# Shaping a minibinder for an FHA domain

The target is an FHA domain-containing protein from a Planctomycetaceae bacterium: MIAKLVPQSREDLPTEFVLEKLPMTLGRCESATICLNDRWVSRLHCEIDLIDGSLIVRDLGSKHGTILNGTHTKQAQLMPGDRLSVGMVTFEVVLTGSAGNANDDSQELRKRHPR

The starting binder has 67 residues: FSFSIEDFREMLRELRRYRKFRKEYEELKRRLREFRKRGLGNDEEAAFKLYLAMRDVLIRARKAARQ

The target site is mostly loops, offering hydrophobic side chains (W40, I67, M88), positive charges (R39, K63), histidines (H64, H72) and glycines (G65, G70, G87). Strands add S85, V89 and T90. All structures and binding effects here are computed, not measured.

## 1. F3H and E10K

The starting design, our current lead, cannot be placed reliably on the target. What happens with F3H in the binder's opening loop and E10K in helix 1?

The mutant ranks lower and is dropped. It has no reliable placement either, so contacts cannot tell us why.

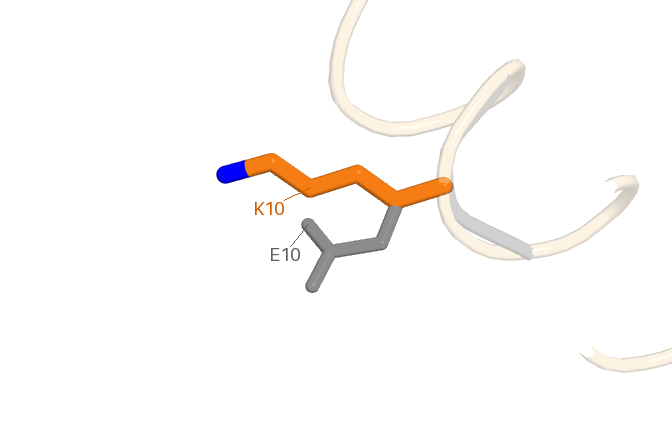
E10K, with the old binder overlaid on the new pose: old side chains are gray, new ones orange and target residues blue, though none is near enough to draw here. Throughout, dashed lines are the polar contacts of just the one model drawn; a bond that most other predictions lack is treated as absent in the text.

## 2. F1M and Y51W

With no contacts yet to guide us, what should we expect from F1M in the opening loop and Y51W in helix 3?

The modelled interaction gets stronger, making this the current lead. M1 lies against target H64, G65 and H72, and W51 against target W40, I67 and G87. A flexible methionine and a broader ring may each fit better, but this mutant cannot separate their effects.

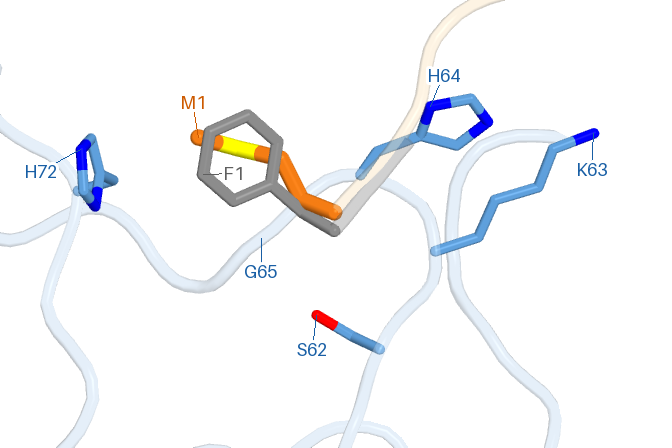
F1M beside target S62, K63, H64, G65 and H72.

## 3. R55M

In helix 3, R55 hydrogen-bonds to target S85, T90 and the G87 backbone, and rests on M88. Can the uncharged chain of R55M take its place?

This mutant is predicted to bind more weakly, and its position becomes uncertain. Methionine cannot donate arginine's side-chain hydrogen bonds, which probably help locate the helix. R55 stays.

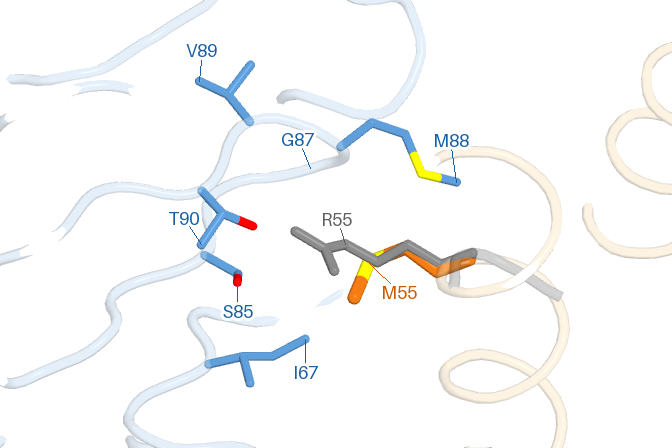
R55M with target I67, S85, G87, M88, V89 and T90.

## 4. R17K

R17, in helix 1, makes no lasting contact with the target. Does R17K matter?

The ranking is essentially unchanged, and the current lead stands. K17 also stays clear of the target, while binder W51 trades target I67 for H64. Keeping the charge at a position outside the interface plausibly disturbs little.

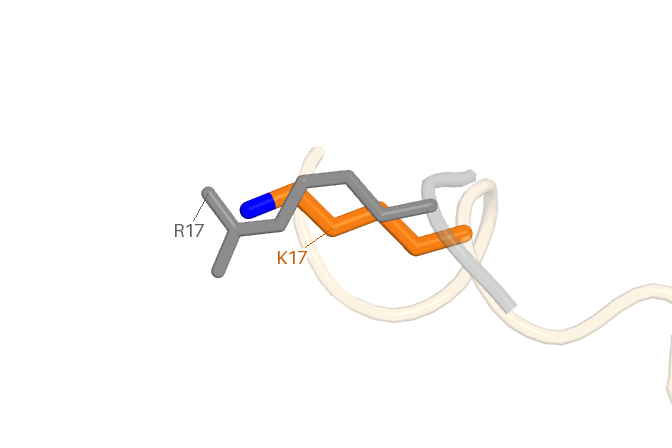
R17K, with no target residue near enough to show.

## 5. L52Y

L52, in helix 3, sits against target I67. How does the larger ring of L52Y fare?

It ranks far higher and becomes the current lead. Y52 keeps I67 and reaches target G70, while binder E45 gains a hydrogen bond to target H72. Glycine leaves its backbone accessible, and a flat ring may cover that surface well.

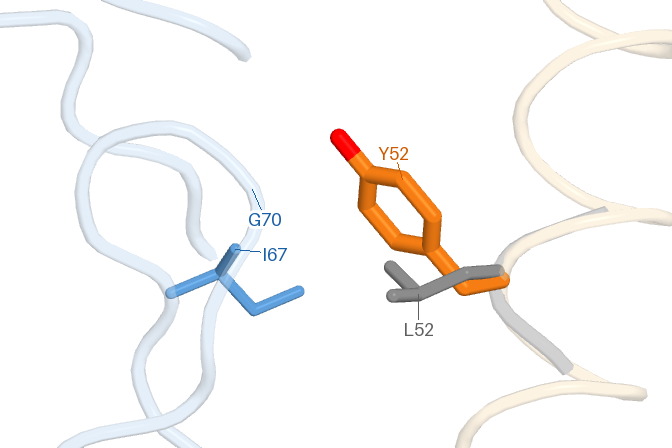
L52Y beside target I67 and G70.

## 6. E45W

E45, also in helix 3, now hydrogen-bonds to target H72. What does a large ring do here, in E45W?

The modelled interaction gets much weaker, with no dependable placement. Losing the hydrogen bond, adding bulk, or both could be responsible. E45 is kept.

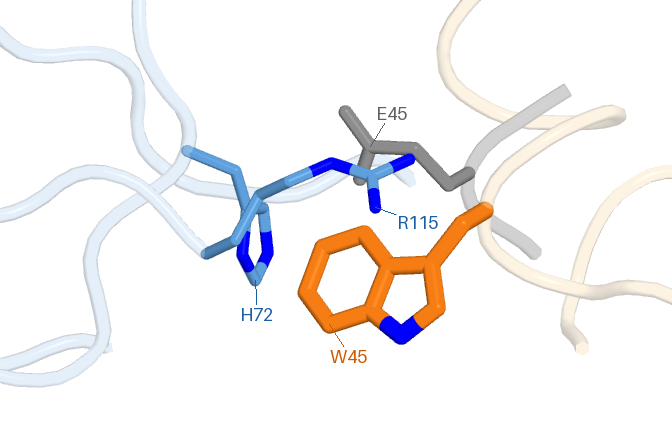
E45W with target H72 and R115.

## 7. M1Q and A46L

M1 touches target H64, G65 and H72, whereas A46 in helix 3 has no regular partner there. What follows from M1Q with A46L?

The pair ranks far lower and is discarded. Q1 touches G65 and hydrogen-bonds to H72 but loses H64, and L46 gains nothing. Binder E45, W51 and R66 lose their links to target H72, G87 and E11, respectively. A polar amide may replace methionine's packing poorly, though A46L could share the blame.

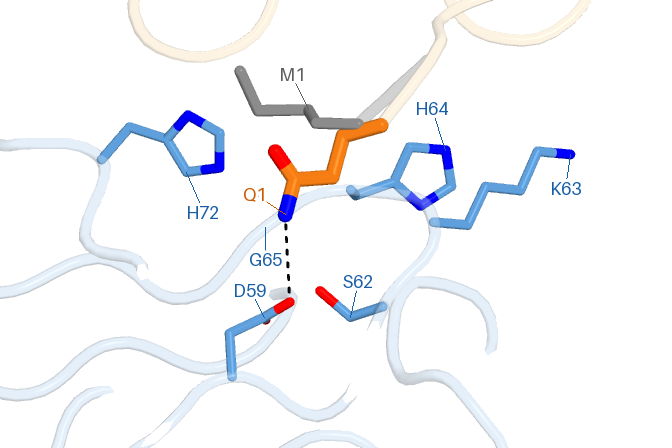
M1Q among target D59, S62, K63, H64, G65 and H72.

## 8. E10A

In helix 1, E10 lies against target R39 and W40, forming a salt bridge with R39. What if E10A trims it to a methyl group?

Predicted binding weakens, so E10 remains. A10 still touches W40 but loses R39, and binder R66 loses its salt bridge to target E11. The missing charge pairing is a likely cause.

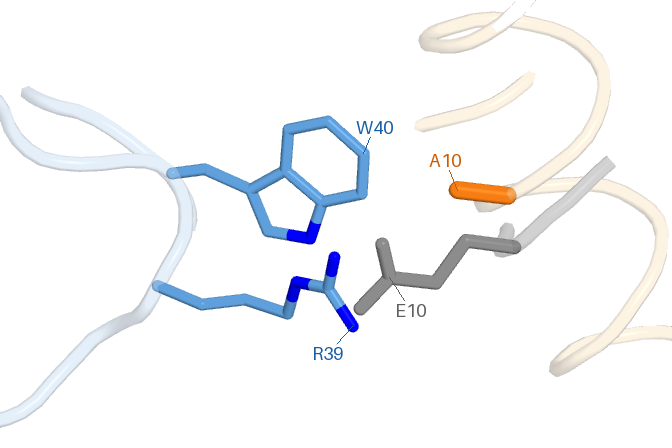
E10A next to target R39 and W40.

## 9. K49E

K49, in helix 3, has no persistent target contact. Does reversing its charge with K49E make a difference?

The mutant ranks lower and is set aside. E49 finds no partner either, and the bridge from binder R66 to target E11 disappears. Contacts at position 49 do not explain the result.

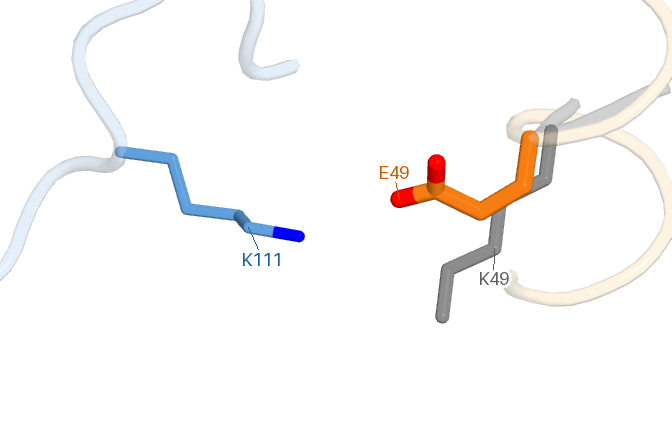
K49E with target K111.

## 10. W51F

Binder W51 contacts target W40, I67 and G87. How does a smaller aromatic side chain, W51F, compare?

It is predicted to bind much more weakly, so W51 stays. F51 touches target W40 and H64 but misses I67 and G87. Binder R55 adds contacts to target G87 and the V89 backbone, while binder R66 loses its bridge. Tryptophan's double ring probably fills this space better.

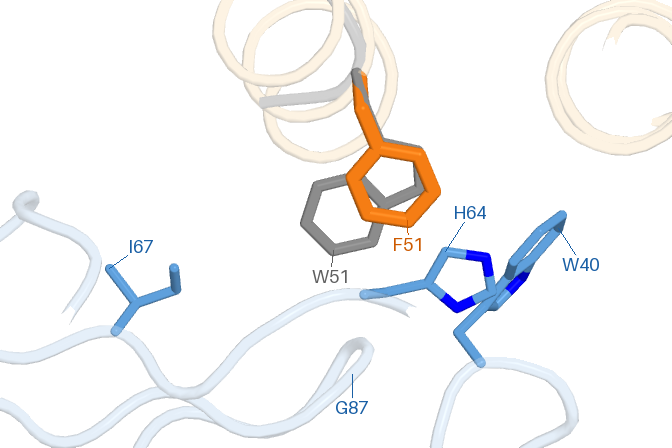
W51F among target W40, H64, I67 and G87.

## 11. M1Q and R33E

M1 rests on target H64, G65 and H72, and R33 in helix 2 has no stable target contact. What about M1Q paired with R33E?

This mutant ranks far lower, cannot be placed with confidence, and is dropped. A second loss involving M1Q casts suspicion on glutamine, although neither mutant isolates it.

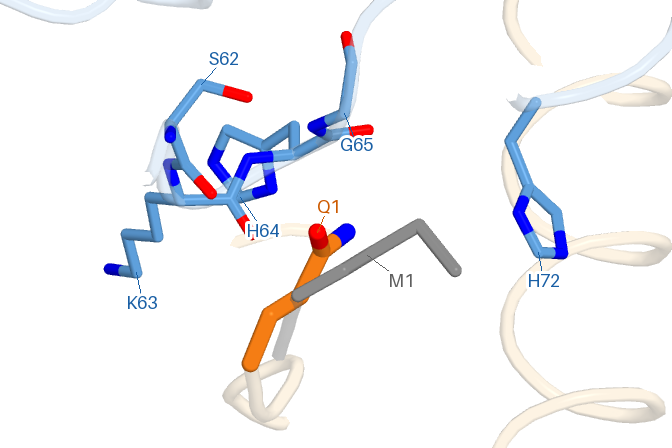
M1Q overlaid on the earlier pose, near target S62, K63, H64, G65 and H72.

## 12. R62T

R62, in helix 3, leans on target M88. What does shortening it with R62T do?

Predicted binding stays about level, and the current lead is retained. T62 no longer reaches M88, and binder W51, Y52 and R66 lose target I67, G70 and E11, respectively. Evidently, losing a modelled contact need not carry a cost.

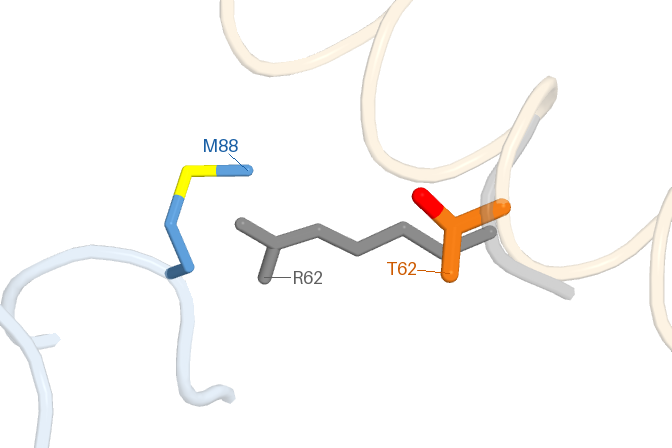
R62T beside target M88.

## 13. Y52M

Binder Y52 covers target I67 and G70. Would the flexible chain of Y52M suit that surface?

The modelled interaction gets weaker, and Y52 is kept. M52 holds only I67. Binder E45, W51 and R66 lose target H72, G87 and E11, respectively, though binder K63 picks up target S9. With leucine and methionine both below tyrosine, hydrophobicity alone seems insufficient, and ring shape may matter.

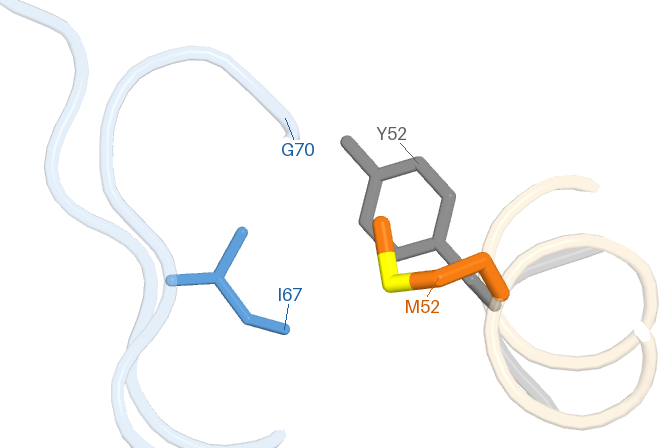
Y52M with target I67 and G70.

## 14. E10P

Binder E10 pairs with target R39 and touches W40. Where does E10P leave the design?

It ranks far lower, with no trustworthy placement, and is discarded. Proline removes the charge and probably also distorts helix 1, which could explain a larger loss than with alanine.

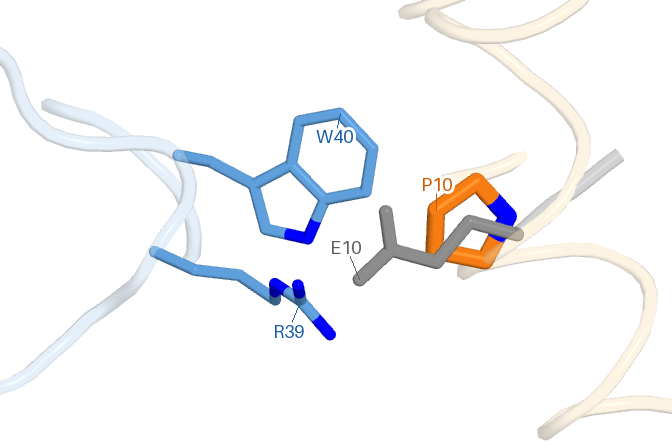
E10P overlaid on the earlier pose, beside target R39 and W40.

## 15. S4E

S4, in the opening loop, has no consistent target contact. What comes of adding a negative charge with S4E?

The mutant is predicted to bind more tightly and becomes the current lead. E4 forms a salt bridge with target K63. Meanwhile, binder M11 gains target M88, and binder W51 loses target I67. Glutamate's reach and charge likely let it use a lysine that serine could not.

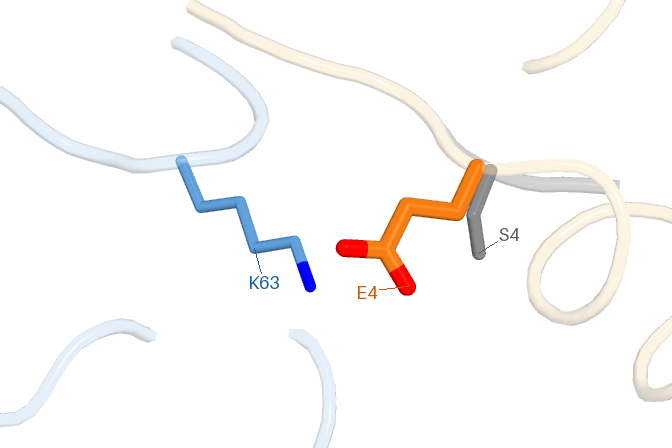
S4E beside target K63.

## 16. E10K

Binder E10 still meets target R39 and W40. What does E10K do on its own?

The modelled interaction becomes far weaker and the placement uncertain, so E10 stays. Lysine would put a positive charge beside R39, probably turning attraction into repulsion.

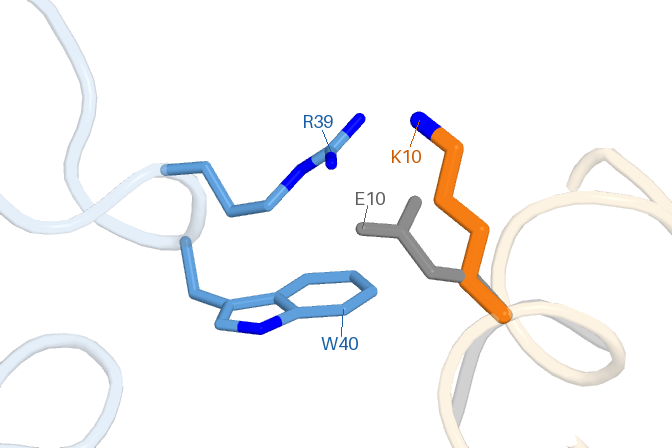
E10K overlaid on the earlier pose, with target R39 and W40.

## 17. M1Q and E10D

Binder M1 lies along target H64, G65 and H72, and binder E10 against target R39 and W40. How does M1Q fare with the charge-preserving E10D?

The pair ranks far lower and is not carried forward. D10 keeps the R39 bridge and the W40 contact, but Q1 only grazes target S62, K63, G65 and H72. Binder S2 loses its backbone hydrogen bond to target K63, and binder E45 its bond to H72, while binder K63 gains target S9. This points toward M1Q, though the shorter aspartate may contribute.

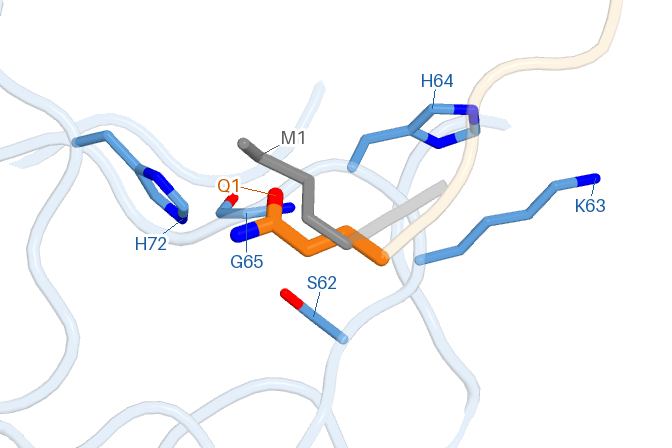
M1Q near target S62, K63, H64, G65 and H72.

## What this target wants

The best design is mutant 15, which carries F1M, S4E, Y51W and L52Y and ranks far above the start: MSFEIEDFREMLRELRRYRKFRKEYEELKRRLREFRKRGLGNDEEAAFKLWYAMRDVLIRARKAARQ

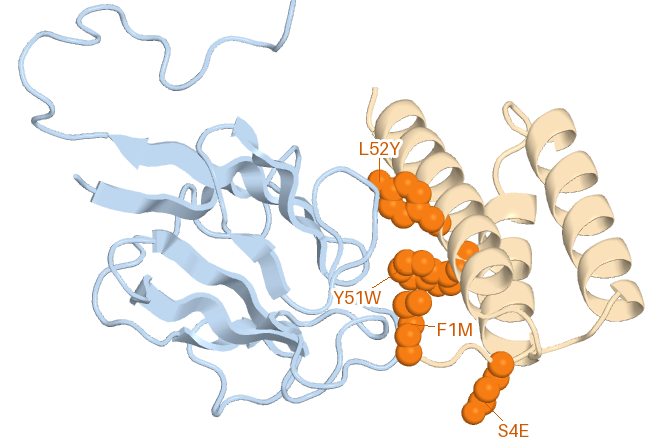
The final complex, with the target pale blue, the binder pale orange and side chains that differ from the start as orange spheres.

In this confidently modelled interface, the predictions favor large aromatic side chains on helix 3: tryptophan at 51 against target W40, H64 and G87, and tyrosine at 52 over target I67 and G70. They also favor hydrogen bonds on either side, from binder R55 to target S85, T90 and G87, and from binder E45 to target H72. Binder F48, L58 and I59 add hydrophobic packing, though no mutant tests them.

Near the binder's N-terminus, the predictions favor acids facing the target's positive charges, E10 with R39 and E4 with K63. Methionine at position 1 appears to suit target H64, G65 and H72, but that evidence comes only from paired changes.

The predictions argue against removing or reversing the charge at binder position 10, putting proline there, shrinking W51, making Y52 aliphatic, or replacing E45 or R55 with hydrophobic side chains. Glutamine at position 1 is suspect, and K49E shows that even a position without target contacts can affect predicted binding.